# Reshaping a nanobody's interface with SdpR

The target is the transcriptional repressor SdpR from Actinomycetes: MHALDVLGDPVRRRTLELLAEGERSSGEVSSVIRAEFGISQPAVSQHLRVLREAGFASVRAEGTRRLYAVEAAPLREVDRWLDRFRGFWEQRLDALGTELARGKRQRRLDQGRGGDSQKPTEKPKNGTDTS

The starting nanobody, numbered sequentially along its chain: QVQLVESGGGSVQAGGSLRLSCAASGYTSGILVYGWFRQAPGKEREGVAALDTDTKLAYYADSVKGRFTVSLDNAKNTVYLQMNSLKPEDTALYYCAAANYLPDDLLDPDEYSYWGQGTQVTVSA

A model of the two together, with the target as the first chain:
């Protein structure tokens, strides 16, 4: 099963979020997932099996309990796939920053040419989010 | 529906060995965990061993660890409990159990849905 197919299921995404907070038993996962999604205990178990088989989760024995942990490797592969696109919207964010700067200049030019000088000038907190 | 039938019980001297079998039939492809439990007279049923059919991890009660081994023959749908170095305190009615979900505690009898009738194991001093 492809990594994106595994992550396409909201129950499996939520399960991985729980496991990211720390190791959990099957009962601890089942308790939360059943409460949030209203699915059966066997259905939760099947999602856990899919996650383990796909490498998103590992299982270890602790005494008589099964403990699940999130595995980073398939998540890194998804992140690596996303890298192919990050430059795309990083360039668009830079372009948006340029358009915002142009729009601010255009508003200033329009205000300097406009005849309505009676409106109070309020200094909006715009244009600069970080240094 | 899953049916479980145990066999292989009997009497043995302390230090001896027995192998219990549990034949599973019906919808066995839905079984995720098999467990072995035992109940001595006047005591509560307690977990002995369990086998996760997906991971193949085995789980044991501390009292039997190192002496008992659980295994599965998928072709025969049969779970085994090999009991070595038997002690009089191992005397009990032994049950096979199965669950169609993943228990939190694999040795908790309340987490198992299907049960066999039990087979008696008696260990004399």
């Amino acid at each position: 099963m492809h990594a994106l197919d595994v992550l396409g299921d909201p129950v499996r995404r939520r399960t991985l979020e729980l496991l990211a907070e720390g190791e959990r038993s099957s009962g601890e996962v089942s308790s939360v997932i059943r409460a949030e999604f209203g699915i059966s205990q066997p259905a939760v178990s099947q999602h856990l099996r899919v996650l383990r088989e796909a490498g998103f989760a590992s299982v270890r024995a602790e005494g008589t309990r099964r403990l699940y942990a999130v595995e980073a490797a398939p998540l890194r592969e998804v992140d690596r796939w996303l890298d192919r696109f990050r430059g795309f919207w990083e360039q668009r964010l830079d372009a948006l920053g340029t358009e915002l700067a142009r729009g601010k200049r255009q508003r200033r030019l329009d205000q300097g040419r406009g005849g309505d000088s009676q409106k109070p000038t309020e200094k909006p907190k715009n244009g600069t989010d970080t240094s | 529906q899953v049916q479980l039938v145990e066999s292989g019980g009997g009497s043995v001297q302390a230090g001896g060995s027995l192998r219990l079998s549990c034949a599973a039939s019906g919808y066995t492809s839905g079984i995720l965990v098999y467990g072995w439990f035992r109940q001595a007279p006047g005591k509560e049923r307690e977990g002995v061993a369990a086998l996760d059919t997906d991971t193949k991890l085995a789980y044991y009660a501390d009292s039997v660890k190192g002496r008992f081994t659980v295994s599965l023959d998928n072709a025969k749908n049969t779970v085994y409990l090999q009991m070595n170095s038997l002690k009089p305190e191992d005397t009990a009615l032994y049950y096979c159990a199965a669950a169609n979900y993943l228990p939190d505690d694999l040795l908790d009898p309340d987490e198992y849905s299907y049960w066999g009738q039990g087979t008696q194991v008696t260990v004399s001093a």

All structures and outcomes here are computed predictions, and none is a laboratory measurement.

## The CDR2 and CDR3 loops

The first variant, D105S in CDR3, ranks worse than the starting design. The binder's Asp105 hydrogen-bonds to Thr64 in a target loop. Serine may be too short to do the same, but the variant's placement is too uncertain to confirm this.

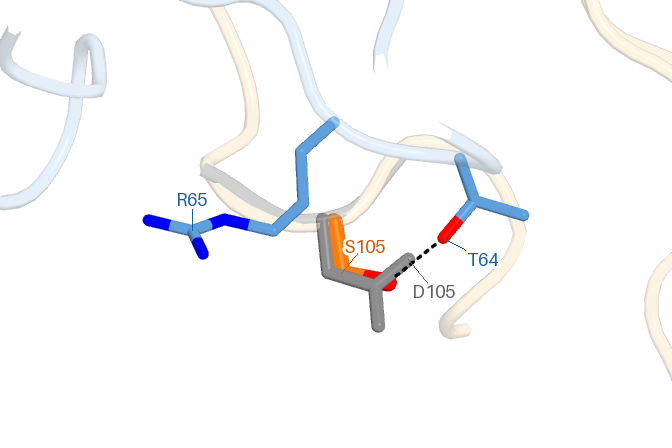
D105S beside target Thr64 and Arg65, with the old side chain in gray, the new one in orange and the target's residues in blue. Each close-up shows one of several predicted models, with close polar atoms joined by dashes; the description keeps to bonds found in a majority of the models.

In CDR2, D54Q scores far below the starting design. The binder's Asp54 forms salt bridges with Arg49 and Arg52 on a target helix, although it also lies near the target's acidic Glu53. Losing the attraction to the arginines plausibly hurts at this stage, but no reliable pose emerges for glutamine.

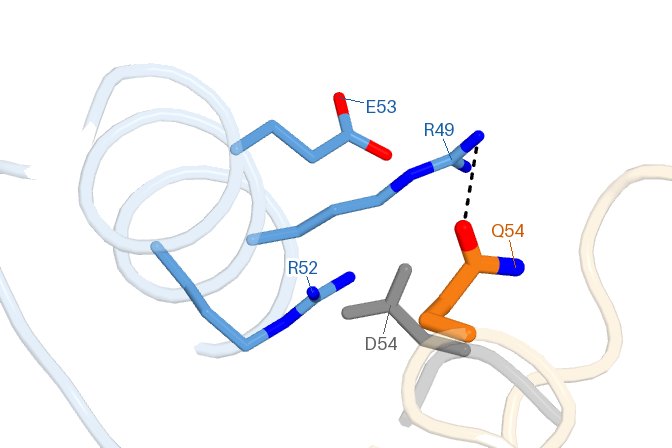
D54Q with target Arg49, Arg52 and Glu53.

The double swap L57Y/L102N ranks better and becomes the current lead. In CDR2, Tyr57 rests against target Ala61, where leucine touched Arg60. In CDR3, Asn102 gives up leucine's packing against target Leu48 and Arg66 and its backbone bond to Ser26, but gains hydrogen bonds to Arg66 and Tyr68. The swaps arrive together, so neither can take the credit alone.

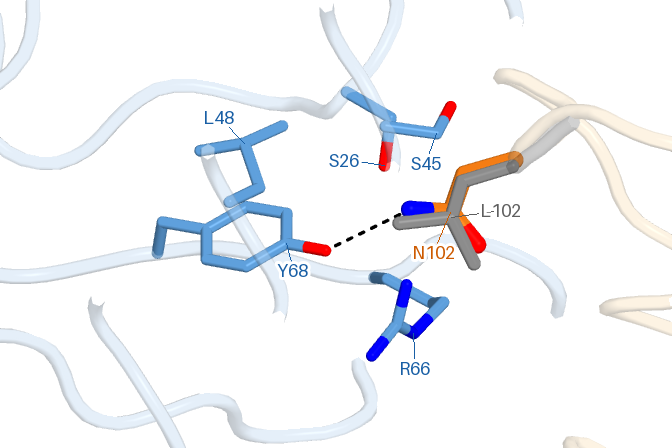
L102N among target Ser26, Ser45, Leu48, Arg66 and Tyr68.

D54Y/Y57R is predicted to weaken binding greatly. It removes the acid paired with target Arg49 and Arg52 and replaces the ring lying on target Ala61 with a positive side chain. A more positive CDR2 may suit this arginine-rich surface poorly, though the pose is uncertain and the swaps cannot be judged separately.

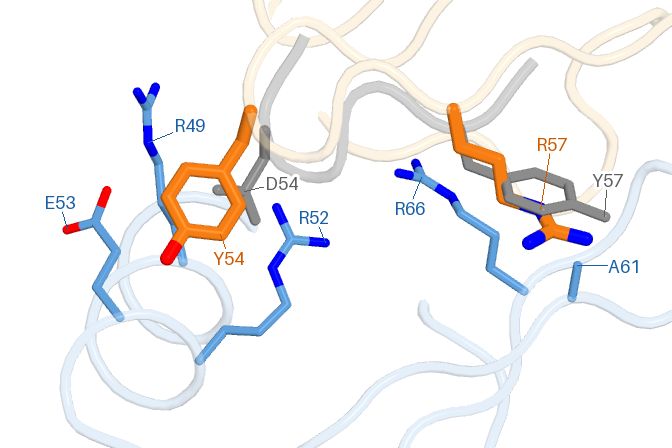
D54Y/Y57R with target Arg49, Arg52, Glu53, Ala61 and Arg66.

## CDR3 near target Ser26 and Ser45

P103Q scores below the current lead. The binder's Pro103 only grazes target Ser26, whereas glutamine makes a backbone hydrogen bond to it. That gain does not explain the decline; perhaps proline's rigidity helps hold CDR3 in shape.

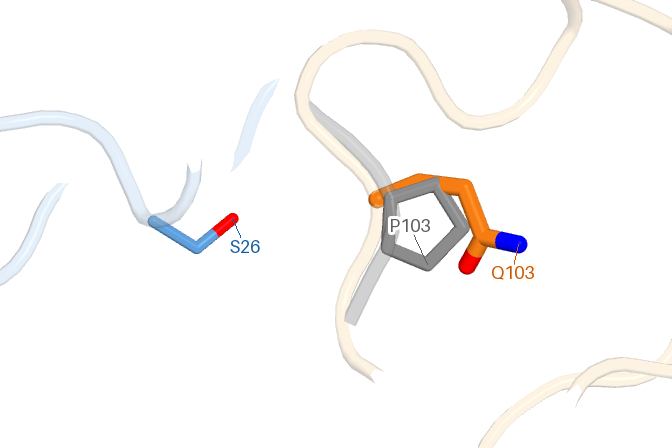
P103Q next to target Ser26.

One position earlier, N102S ranks far worse. Serine keeps hydrogen bonds to target Ser45 and Arg66, and the loop's backbone regains its bonding to Ser26. However, the packing against target Ser45 and the bond to Tyr68 disappear, suggesting that serine is too small for this site.

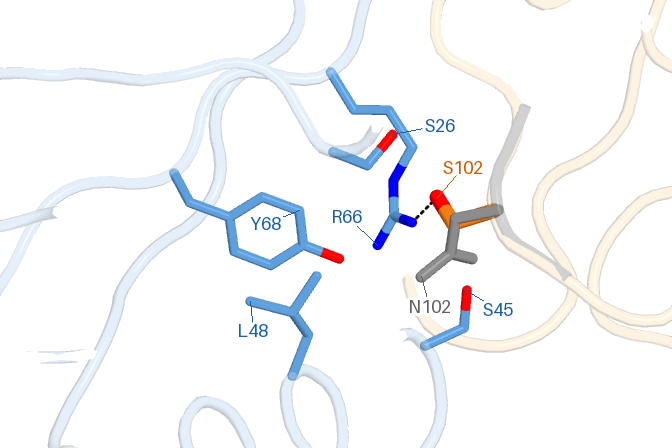
N102S among target Ser26, Ser45, Leu48, Arg66 and Tyr68.

With N102I, the design scores about level with the current lead, which keeps Asn102. Isoleucine loses the hydrogen bonds to target Arg66 and Tyr68 but lies against Ser26, Ser45 and Arg66. Nonpolar packing can apparently make up for polar contacts here.

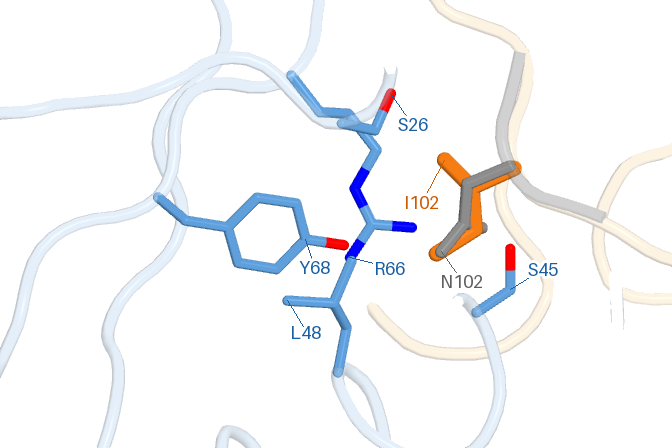
N102I with target Ser26, Ser45, Leu48, Arg66 and Tyr68.

## Along the target helix from Pro42 to Glu53

D54H/N100S is predicted to be very harmful. In the current lead, Asp54 pairs with target Arg49 and Arg52, while Asn100 in CDR3 merely brushes target Pro42. The variant cannot be placed with confidence, so the contacts do not show whether the lost charge, the serine or their combination is responsible.

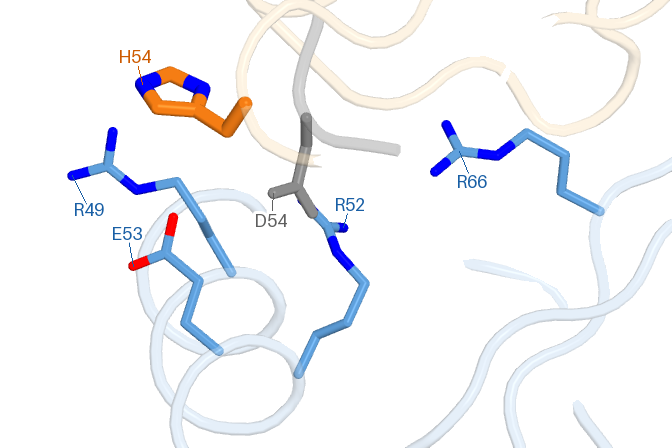
D54H beside target Arg49, Arg52, Glu53 and Arg66.

The CDR1 swap L32F scores far above the current lead and is carried forward. Leucine scarcely reaches target Ser45, Gln46 and Arg49, whereas phenylalanine packs against each of them. The binder's Thr53 also gains a hydrogen bond to target Arg49. The larger, flat side chain probably fills a gap along the helix.

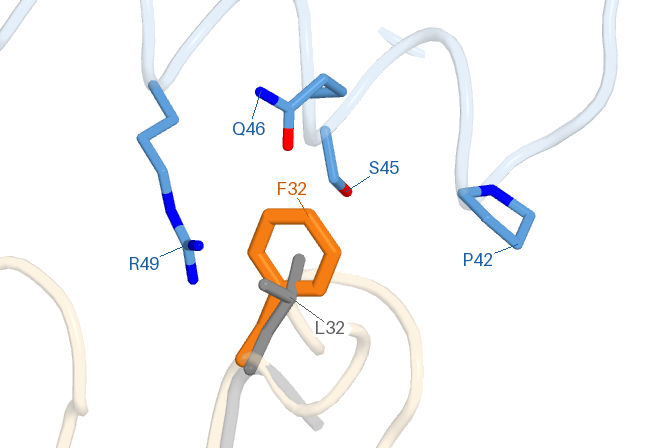
L32F with target Pro42, Ser45, Gln46 and Arg49.

Back in CDR3, N102D ranks far worse than this new lead. Aspartate forms a salt bridge with target Arg66 and keeps the bond to Tyr68, but stops packing against Ser45. Meanwhile, the binder's Asp54 loses the salt bridge it makes to Arg66 in the current lead, and its Thr55 comes away from target Val59. The acids may compete for the same arginine, and partly burying a charge may add to the cost.

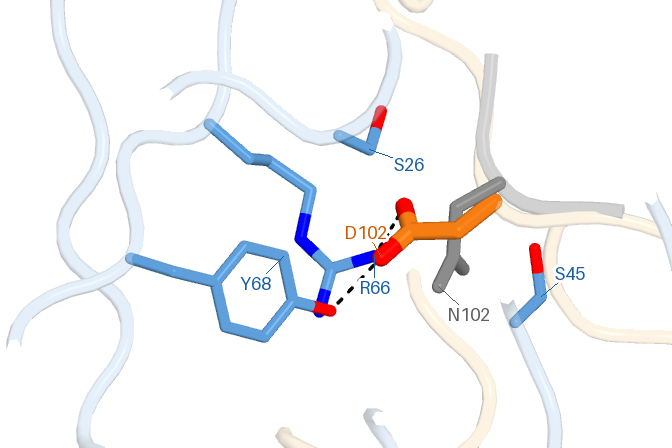
N102D among target Ser26, Ser45, Arg66 and Tyr68.

N100D is predicted to be harmless but brings no clear gain, so it is not kept. Asparagine and aspartate alike make only glancing contact with target Pro42, which probably leaves the new charge little to act on.

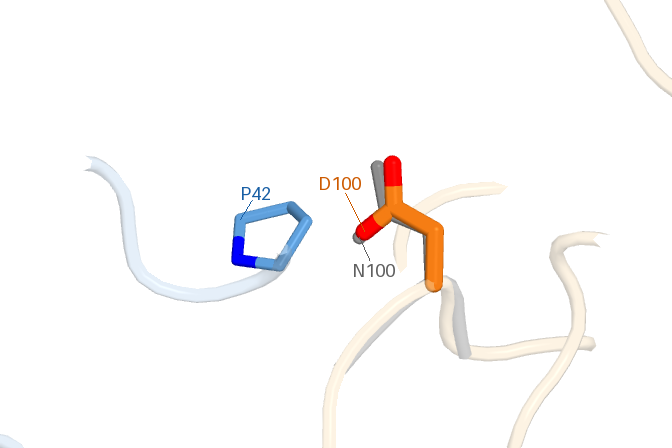
N100D near target Pro42.

## Around target Arg49 and Arg66

L106W, in CDR3, scores far below the current lead. Tryptophan retains leucine's backbone-to-backbone hydrogen bond with target Thr64 and its packing against Arg66, while the binder's Tyr59 shifts from target Ala61 to Gly63. These small changes hardly account for the drop, although the shift hints that the bulky ring crowds its neighbors.

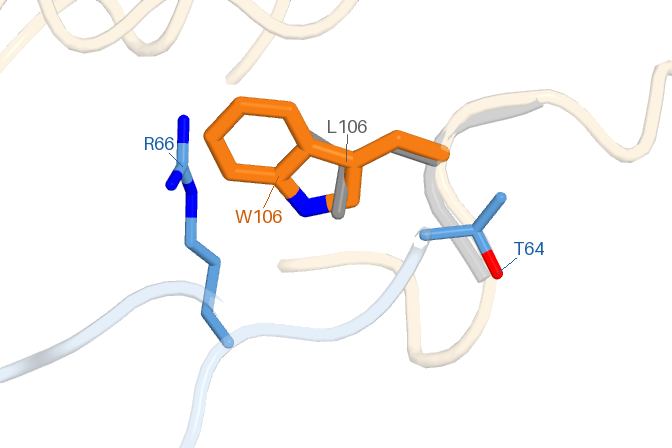
L106W with target Thr64 and Arg66.

In CDR1, I31E is predicted to weaken binding sharply. Like isoleucine, glutamate stays at the fringe of target Arg49 and forms no salt bridge, and the binder's Thr53 loses its hydrogen bond to that arginine. The swap may unsettle the loop beside the binder's Phe32 without finding a partner for its charge.

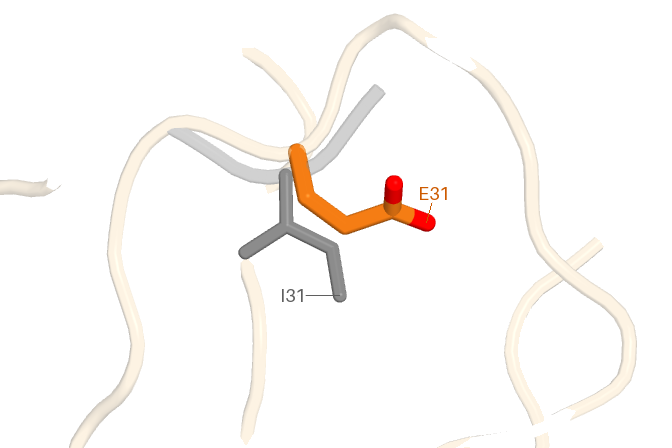
I31E, with no target residue close enough to be drawn.

D54H, now made alone, ranks about the same as the current lead, and Asp54 stays. Histidine gives up the salt bridges to target Arg52 and Arg66, but packs against Arg49, makes a backbone hydrogen bond to Arg52 and removes the like charge near Glu53. These effects may balance out. The earlier D54H variant included N100S and lacked Phe32, and either difference could explain the contrast.

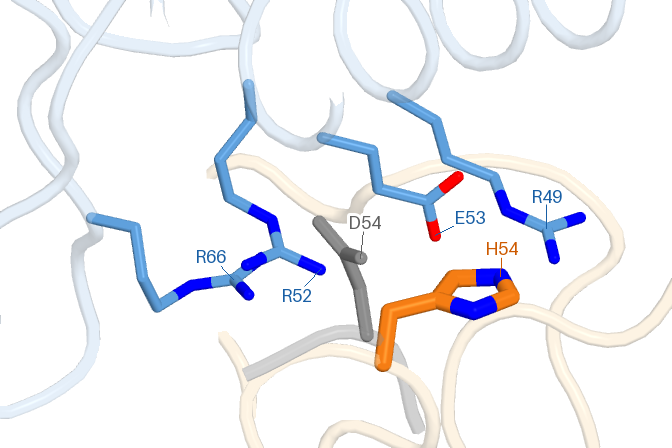
D54H with target Arg49, Arg52, Glu53 and Arg66.

The CDR2 charge reversal D52K ranks far worse. The binder's Asp52 lies against target Arg66 and forms a salt bridge with it. Lysine would be expected to repel that arginine, though the variant yields no trustworthy pose in which to check.

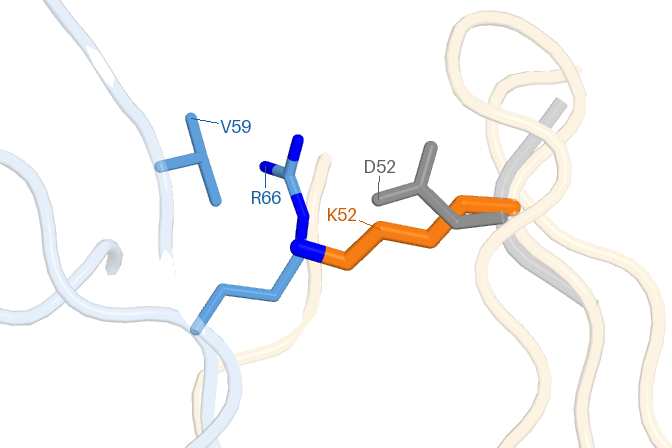
D52K laid onto the earlier design's pose, with target Val59 and Arg66.

N102H/L106N leaves the ranking essentially unchanged and is not adopted. His102 packs against target Ser45 and Arg66 and keeps a hydrogen bond to Arg66, but loses the bond to Tyr68. Asn106 preserves the backbone pairing with target Thr64 and trades packing on Arg66 for a further bond to Thr64's backbone. Elsewhere, the binder's Ser29 gains a backbone bond to target Arg49, while its Asp54 parts from target Arg52. Gains and losses may cancel, but neither swap is isolated.

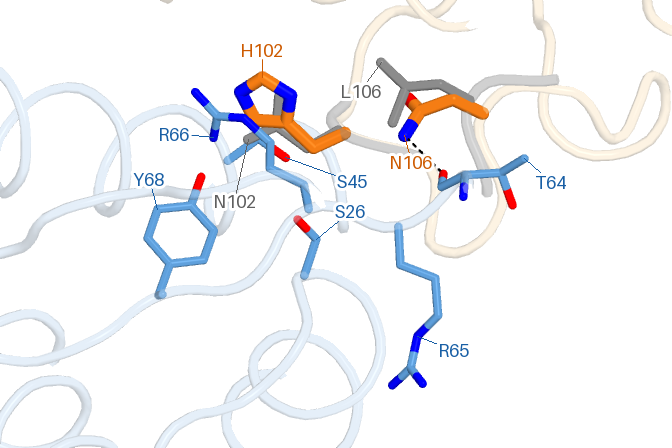
N102H/L106N with target Ser26, Ser45, Thr64, Arg65, Arg66 and Tyr68.

N102Y is predicted to strengthen binding, and the variant becomes the current lead. Tyrosine keeps the backbone bond to target Ser45 and packs against Ser45, Leu48 and Arg66. Asparagine's hydrogen bonds to target Arg66 and Tyr68 are lost, as is the bond from the binder's Thr53 to target Arg49. Filling this space with an aromatic ring seems to outweigh those losses.

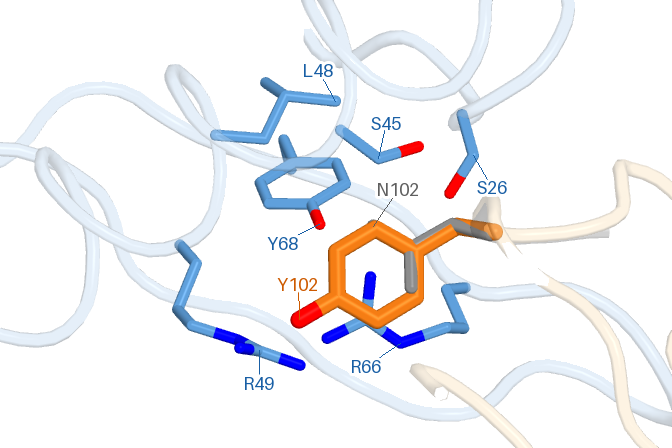
N102Y among target Ser26, Ser45, Leu48, Arg49, Arg66 and Tyr68.

## The whole interface

The best design carries L32F/L57Y/N102Y relative to the start, ranks far better than it and has a confidently predicted interface: QVQLVESGGGSVQAGGSLRLSCAASGYTSGIFVYGWFRQAPGKEREGVAALDTDTKYAYYADSVKGRFTVSLDNAKNTVYLQMNSLKPEDTALYYCAAANYYPDDLLDPDEYSYWGQGTQVTVSA

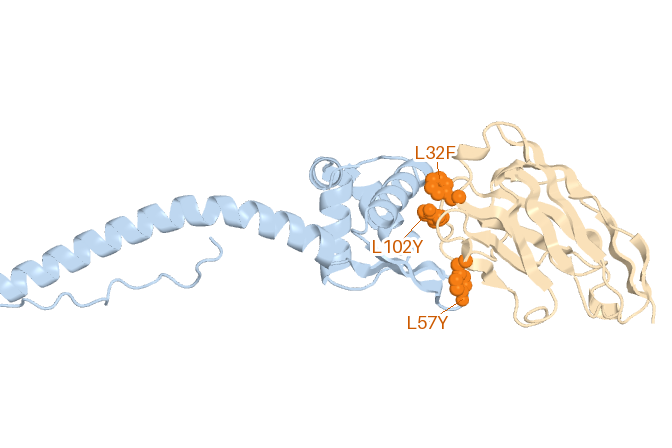
The final complex, with the target in pale blue, the binder in pale orange and the side chains that differ from the start as orange spheres.

The predictions favor a binder that sets aromatic side chains against SdpR's helix. Phe32 covers target Ser45, Gln46 and Arg49, while Tyr102 reaches from target Ser45 and Leu48 to Arg66. Position 102 appears to need an uncharged side chain large enough to pack: asparagine and isoleucine serve, and tyrosine does better. Tyr57 lies on target Ala61, though its own contribution is never isolated, and the untested Tyr101 covers target Gln41 and Pro42.

Around this core, the predictions favor keeping the binder's acidic Asp52 against target Arg66, Asp105 bonded to target Thr64, proline at 103 and a medium-sized side chain at 106. Aspartate suits binder position 54, although histidine matches it in the design containing Phe32.

They disfavor lysine at binder position 52, serine or aspartate at 102, tryptophan at 106, glutamate at 31 and, at least in the starting design, glutamine at 54. Although the site is rich in arginine, none of the added acids is predicted to help, and every improved variant introduces an aromatic ring that packs against the target.